The starting design was a nanobody modelled with its CDR2 and CDR3 loops lying against the helices of a protein annotated as cingulin from Limosilactobacillus equigenerosi, possibly just one domain of it.

Target: MDKSELQQVQAALASEKEAYQKENQRVKDVLEEMVSVRNQLHDDYEGILDNTLALLTDEEDAELRKLAIQKYEQADSELMEGYRSAFSKTMDEWEDFKVTSRRKQAKLEDQIMTLKRKEK

Starting nanobody: QVQLVESGGGLVQPGGSLRLSCAASGFTVSDYTMAWFRQAPGKEREGVSWLIGDVGFTTYVDSVKDRFTISRHNANNTVYLQMNMLKPEDTAIYYCAASRRSIGFESAPYYDYWGQGTQVTVSS

Here is the predicted structure of the unmutated complex.
């Protein structure tokens, strides 16, 4: 009876630890994709600026070069803001999951300790 | 009183390795974004590597990817930067930094706490 209950609580703890690792890996995969997309778009924006500046080489083009740089900087800033927002949202979801999971694990660990004392 | 203390810098030949340490006190490293920055002579301070919260997500600038590894050891509240296949271009003062925000790739103004820096010199 106590041995079966102990085994059930131990299995529940193992299951929660496994769920914790799976969610951790899922979040890392999502963050990795966000970084990859951000890096690719940044490289694309930089390439567009470089091509534009290659066409604006005369001194009379000085104001157009400034405008091109300004537009690039604005686009990159908007990209970074979107990245930050998505990253922060994902991290908030992870934090909520982590807190809940740690509470469940602590509860199960206390139950295991109590059941082990009863078996003595 | 937050404190970050870097160590492990030194002189090394090209192709060599170094391991930098950042011992933190006053906060738990797994609750923060931990980062390594570097500043070469005459250049702006640049981000090198980031380790994000207890999720443990890591990322790097392209120039050090596959050569540098950021990690942490929670029991001693320390963050590491393992630097392999070092190049003369890696010569810089390396700084450990921490931010309460869970973000990567941010520039220096986003970091609240800084260490004193440790010199890494890669030369023949």
């Amino acid at each position: 009876m106590d041995k079966s209950e102990l085994q059930q609580v131990q299995a529940a703890l193992a299951s929660e630890k496994e769920a914790y690792q799976k969610e951790n890996q899922r979040v890392k995969d999502v963050l990795e994709e966000m970084v990859s997309v951000r890096n690719q778009l940044h490289d694309d924006y930089e390439g567009i600026l470089d091509n534009t500046l290659a066409l604006l080489t005369d001194e009379e083009d000085a104001e157009l070069r400034k405008l091109a740089i300004q537009k690039y900087e604005q686009a990159d800033s908007e990209l970074m803001e979107g990245y930050r927002s998505a990253f922060s949202k994902t991290m908030d979801e992870w934090e909520d999951f982590k807190v809940t999971s740690r509470r469940k694990q602590a509860k199960l660990e206390d139950q295991i300790m109590t059941l082990k004392r009863k078996e003595k | 009183q937050v404190q970050l203390v870097e160590s492990g810098g030194g002189l090394v030949q090209p192709g060599g390795s170094l391991r930098l340490s950042c011992a933190a006190s006053g906060f738990t490293v797994s609750d923060y974004t931990m980062a390594w920055f570097r500043q070469a002579p005459g250049k702006e301070r640049e981000g090198v590597s980031w380790l994000i919260g207890d999720v443990g997500f890591t990322t790097y600038v392209d120039s050090v990817k596959d050569r540098f590894t950021i990690s942490r050891h929670n029991a001693n509240n320390t963050v590491y930067l393992q630097m392999n296949m070092l190049k003369p271009e890696d010569t810089a003062i390396y700084y450990c930094a921490a931010s309460r925000r869970s973000i990567g790739f941010e520039s220096a103004p986003y970091y609240d706490y800084w260490g004193q820096g440790t010199q890494v010199t890669v030369s023949s």

Every structure and outcome here came from computation rather than experiment. Residues are numbered sequentially along each chain, not by an antibody scheme.

In CDR2, Val55 nestled against the target's Val27, Met91 and Trp94, Phe57 covered its Leu31, Glu32, Val35 and Phe87, and Ile52 also touched Phe87. Nearby, Asp54 formed salt bridges with target Lys98 and Arg102. In CDR3, Phe105 met target Val35 and Tyr83, while Glu106 and Tyr110 engaged target Arg84.

## Step 1: Positions 55, 104 and 106

V55L, G104Y and E106K made a design far inferior to the start by the score. It had no reliable placement on the target, leaving only the old contacts as clues. Lysine put a positive charge where glutamate had paired with target Arg84, and the other replacements added bulk that may not have fitted.

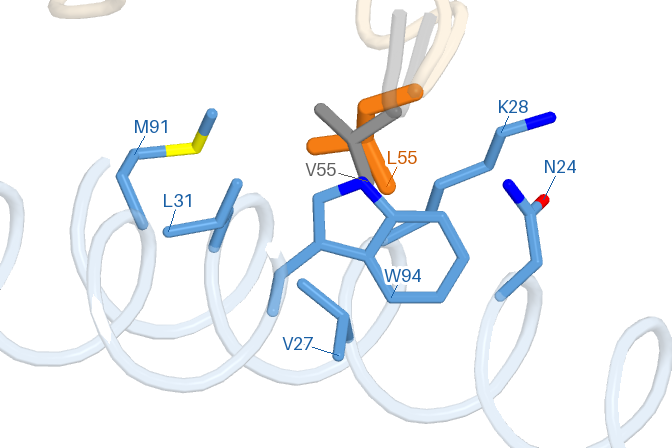
V55L, with the old side chain gray, the new one orange, and target residues including Val27, Met91 and Trp94 blue. Dashes in these pictures mark polar contacts in a single prediction; the text goes by what most predictions agree on, which may be fewer bonds.

## Step 2: Positions 31, 54, 102 and 103

Together, D31N, D54S, S102T and I103F were expected to hurt, so the start remained the running best. Ser54 hydrogen-bonded to target Trp94, Glu95 and Lys98 but lacked aspartate's salt bridges. That loss may have outweighed Thr102 reaching target Met91 and Phe103 resting on target Arg84. Position 31 stayed outside the interface.

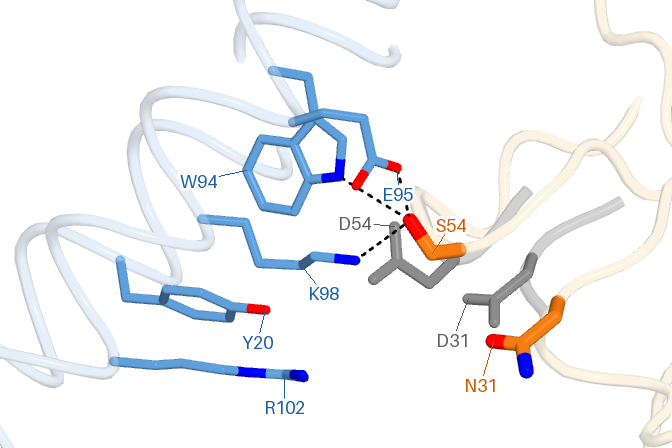
D54S and D31N, shown with target Trp94, Glu95, Lys98 and Arg102.

## Step 3: Positions 55, 57, 102 and 112

By the score, the variant with V55G, F57I, S102T and D112L was far inferior. It could not be positioned with confidence. Removing valine's side chain and phenylalanine's ring plausibly left CDR2 too little nonpolar surface to cover the target's hydrophobic patch.

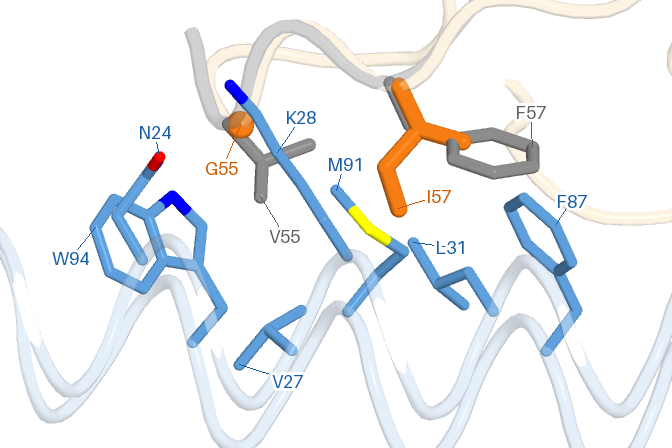
V55G and F57I laid onto the earlier pose, beside target Val27, Leu31, Phe87 and Trp94.

## Step 4: Positions 52 and 106

The pair I52N and E106S was expected to hurt badly, and the start was kept. No dependable complex emerged. Isoleucine's contact with target Phe87 and glutamate's attraction to target Arg84 were removed at once, so neither loss could be blamed alone.

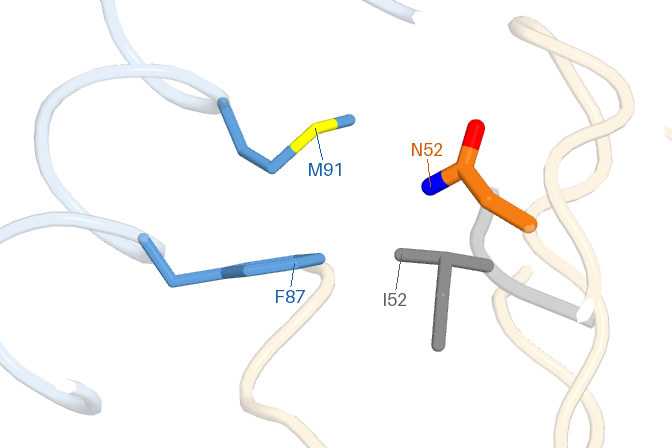
I52N beside target Phe87 and Met91.

## Step 5: Positions 102, 104 and 105

S102P, G104D and F105W proved superior by the score and became part of the running best. Pro102 reached target Met91, where serine had made no lasting contact, and Asp104 formed a salt bridge with target Arg84. Trp105 lay against target Val35 and Phe87 and hydrogen-bonded to Tyr83.

Meanwhile, binder Glu106 paired with target Arg38, and binder Tyr110 lost its hydrogen bond to Arg84. Proline's restricted backbone may also have steadied the loop, though the gain belonged to the whole set.

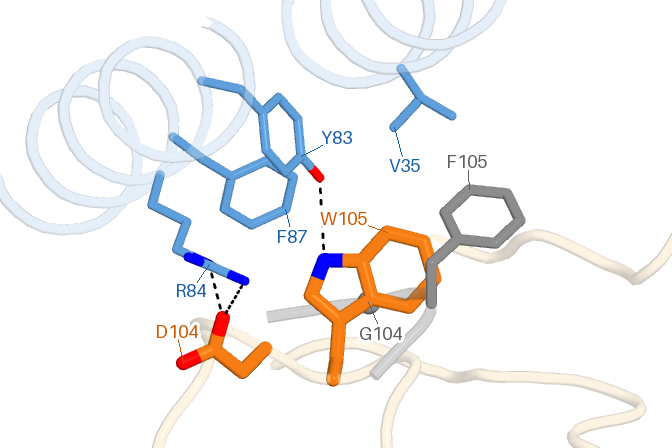
F105W and G104D near target Val35, Tyr83, Arg84 and Phe87, with the old binder laid onto the new pose.

## Step 6: Positions 52, 57, 103 and 104

Adding I52T, F57T, I103T and D104E was expected to hurt greatly. The resulting placement was uncertain. Small, polar threonines replaced side chains that had rested on the target, and losing Phe57's broad coverage seemed a likely contributor.

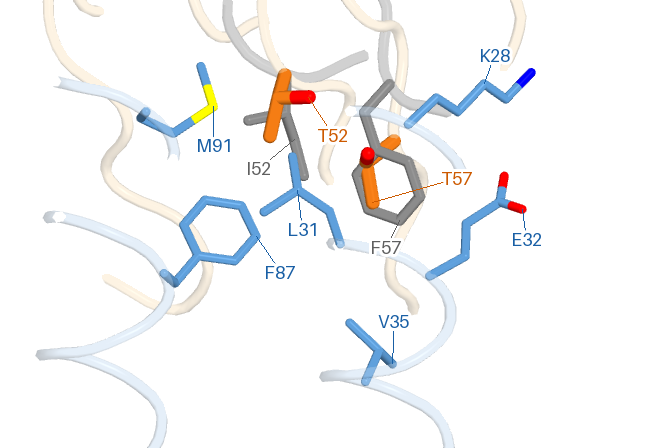
F57T and I52T with target Leu31, Glu32, Val35 and Phe87.

## Step 7: Positions 53, 55 and 106

With G53A, V55E and E106P, the design scored as far inferior to the running best. No convincing arrangement was found. Glu55 would have brought a charge among the target's nonpolar Val27, Met91 and Trp94, while Pro106 could not preserve the salt bridge to target Arg38.

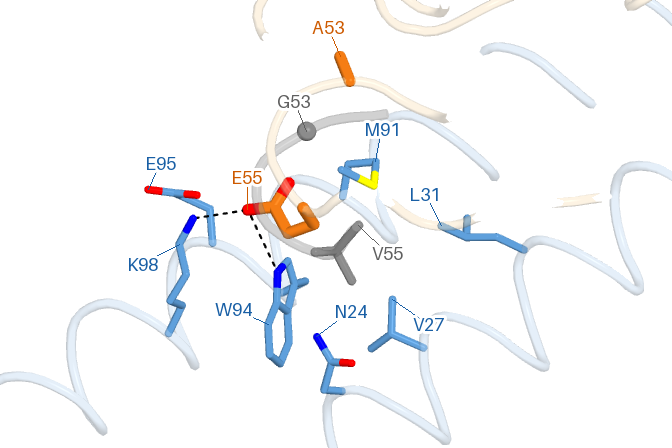
V55E and G53A near target Val27, Met91 and Trp94.

## Step 8: Positions 105 and 106

The reversion W105F, combined with E106S, was expected to help, and both were carried forward. Phe105 now leaned on target Arg84, and binder Ile103 gained contact with target Tyr83 and Phe87. Yet the salt bridges from binder positions 104 and 106 disappeared, so the contacts did not clearly explain the gain. E106S had been in a losing pair in step 4, suggesting that its companions mattered.

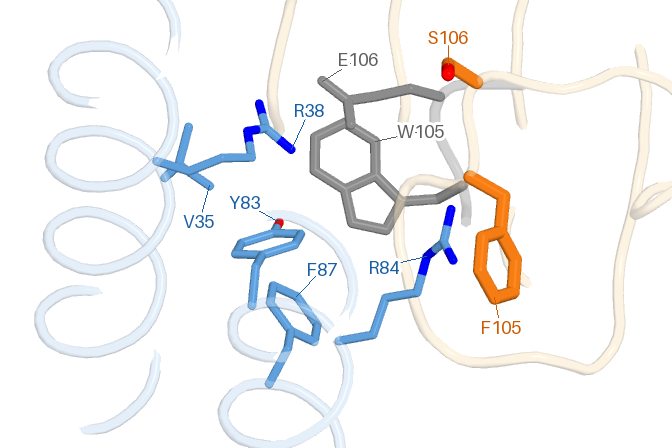
W105F and E106S with target Arg38, Tyr83, Arg84 and Phe87.

## Step 9: Positions 55, 56 and 110

V55F, G56T and Y110Q came out far inferior by the score. Phe55 touched more of the target than valine had, and Thr56 made a backbone hydrogen bond with target Lys28, while Gln110 made no lasting contact. However, the nanobody shifted, and its Phe57 lost contact with target Lys28 and Val35. The larger ring at 55 may have gained contacts at its neighbours' expense.

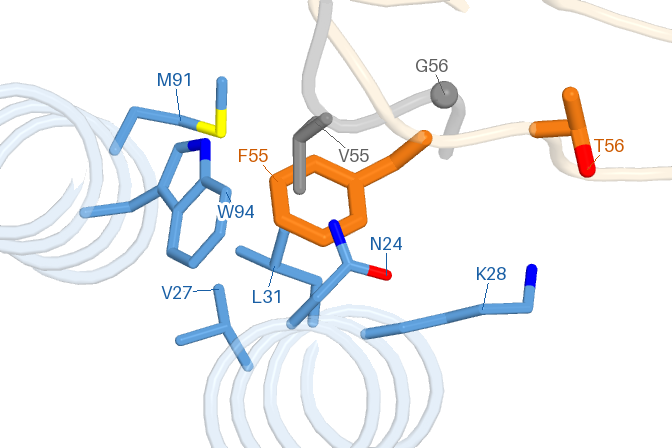
V55F and G56T beside target Val27, Lys28, Leu31 and Trp94.

## Step 10: Positions 55 and 110

Next came V55M and Y110D, which were expected to hurt severely. Met55 kept valine's contacts and added target Lys28 and Leu31, while Asp110 lost tyrosine's glancing touch on target Arg84. Salt bridges appeared elsewhere, but binder Pro102 left target Met91 and binder Ile103 left target Tyr83. Looser CDR3 packing was a possible cause, though the contacts were inconclusive.

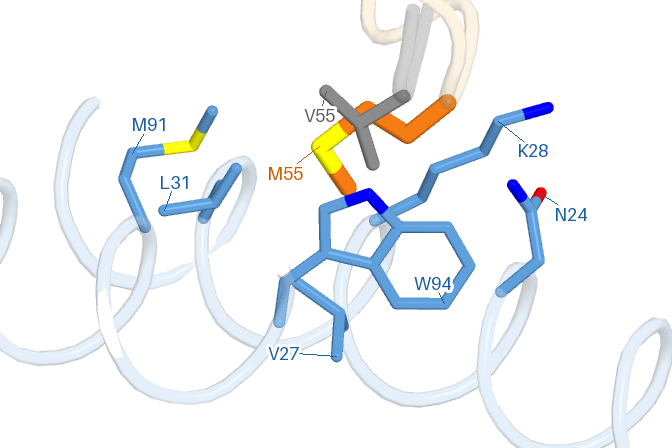
V55M among target Val27, Leu31, Met91 and Trp94.

## Step 11: Positions 56, 57, 102 and 103

The score rated G56V, F57G, P102I and I103L far inferior, leaving the step 8 design in place. The variant had no trustworthy orientation. Glycine erased the ring that had spanned target Leu31, Val35 and Phe87, and the CDR3 replacements may have disturbed packing around target Phe87 and Met91.

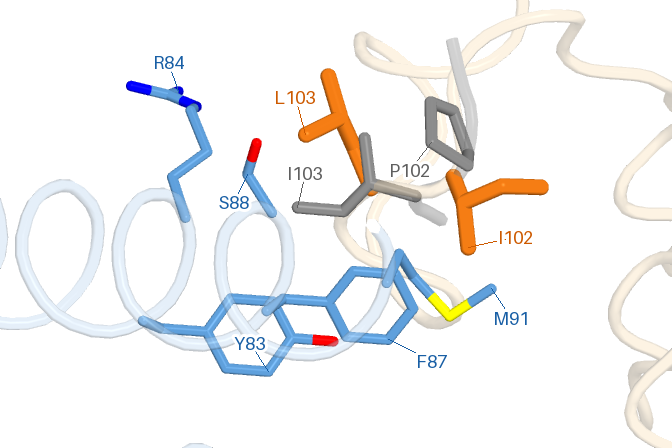
I103L and P102I near target Tyr83, Arg84, Phe87 and Met91.

## Step 12: Positions 30, 52, 56 and 107

S30D, I52N, G56D and S107G yielded a design superior by the score, the new running best. Where glycine had only grazed target Lys28, Asp56 formed a salt bridge with it. Framework Asp62 also paired with target Arg38, and binder Thr59 met target Val35.

Asn52 gave up isoleucine's contact with target Phe87, and positions 30 and 107 made no stable contact. Better charge pairing was a plausible explanation, although no replacement was tested alone.

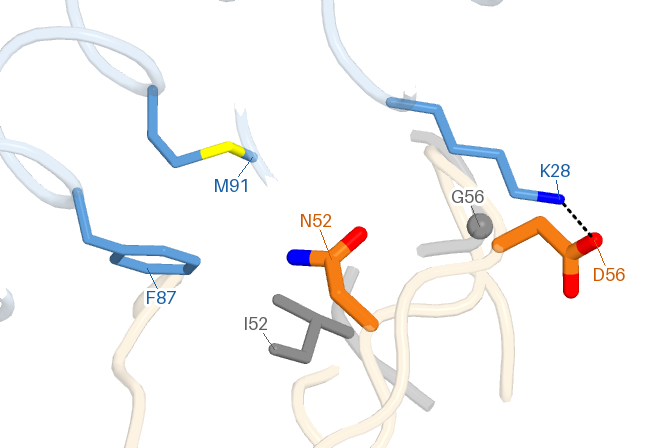
I52N and G56D with target Lys28, Phe87 and Met91.

## Step 13: Positions 55 and 105

Two smaller side chains, from V55A and F105L, were expected to hurt substantially. The complex could not be modelled reliably. Alanine probably underfilled valine's site, and leucine lacked the ring that had lain against target Val35, Met80 and Tyr83.

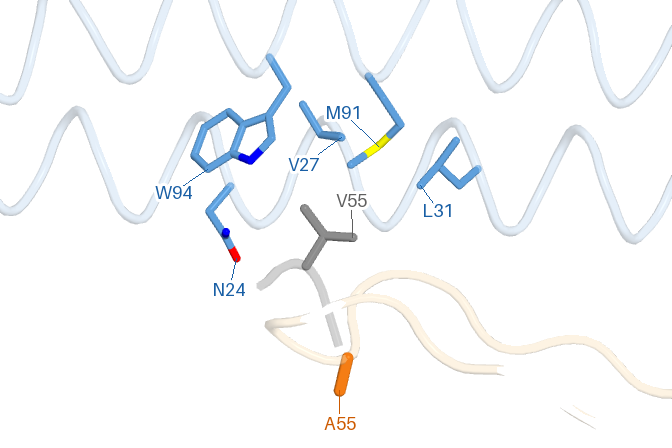
V55A laid onto the earlier pose, near target Val27, Met91 and Trp94.

## Step 14: Positions 54, 57 and 104

After D54Y, F57L and D104V, the design was far inferior by the score. Its position on the target was unresolved. Tyrosine could not reproduce Asp54's salt bridge with target Lys98, valine lacked the polar group of Asp104, which had hydrogen-bonded to target Tyr83, and leucine offered less surface than Phe57. Any of these could have contributed.

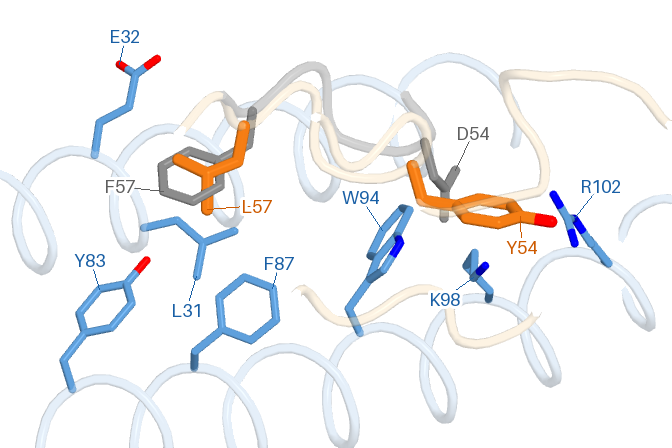
D54Y and F57L laid onto the earlier pose, with target Leu31, Phe87, Trp94 and Lys98.

## Step 15: Positions 30, 56, 102 and 104

Restoring starting residues through D30S, D56G, P102S and D104G was expected to hurt heavily. No credible placement remained. The reversions removed side chains that had engaged target Lys28, Met91, Tyr83 and Phe87, and probably made both contacting loops more flexible.

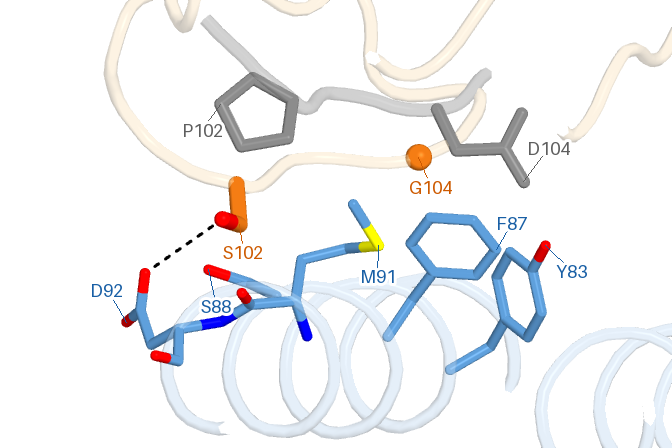
D104G and P102S beside target Tyr83, Phe87 and Met91.

## What the predictions favor

The step 12 design was the best overall, far superior to the start by the score. It carried S30D, I52N, G56D, S102P, G104D, E106S and S107G.

Final nanobody: QVQLVESGGGLVQPGGSLRLSCAASGFTVDDYTMAWFRQAPGKEREGVSWLNGDVDFTTYVDSVKDRFTISRHNANNTVYLQMNMLKPEDTAIYYCAASRRPIDFSGAPYYDYWGQGTQVTVSS

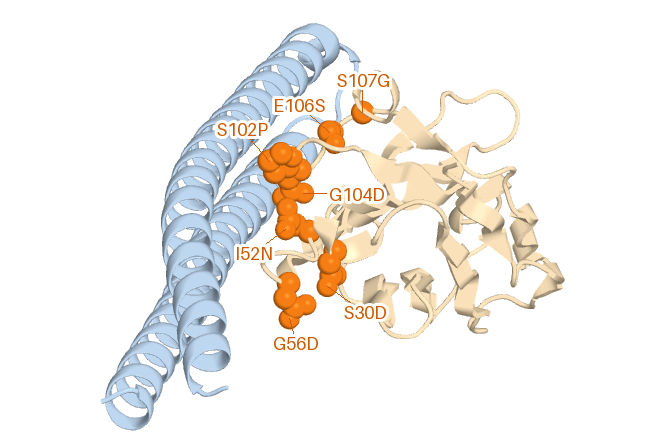
The final complex, with the target pale blue, the binder pale orange and side chains that differ from the start as orange spheres.

The predictions favor a hydrophobic centre in CDR2: compact Val55 against target Val27, Met91 and Trp94, and aromatic Phe57 across target Leu31, Val35 and Phe87. Every variant that altered either scored far lower, though always with other replacements present.

Around that centre they favor complementary charges, with binder Asp54, Asp56 and Asp62 facing target Lys98, Lys28 and Arg38, respectively, and binder Lys65 facing target Asp43. In CDR3, they favor rigid Pro102 on target Met91, Asp104 hydrogen-bonding to target Tyr83, and Phe105 against target Val35, Met80 and Tyr83. The binder's original Ile52 and Glu106 were dispensable in some combinations.

The changes to avoid, by these predictions, are resizing or charging binder position 55, removing the rings at 57 and 105, and stripping the aspartates that face the target's lysines.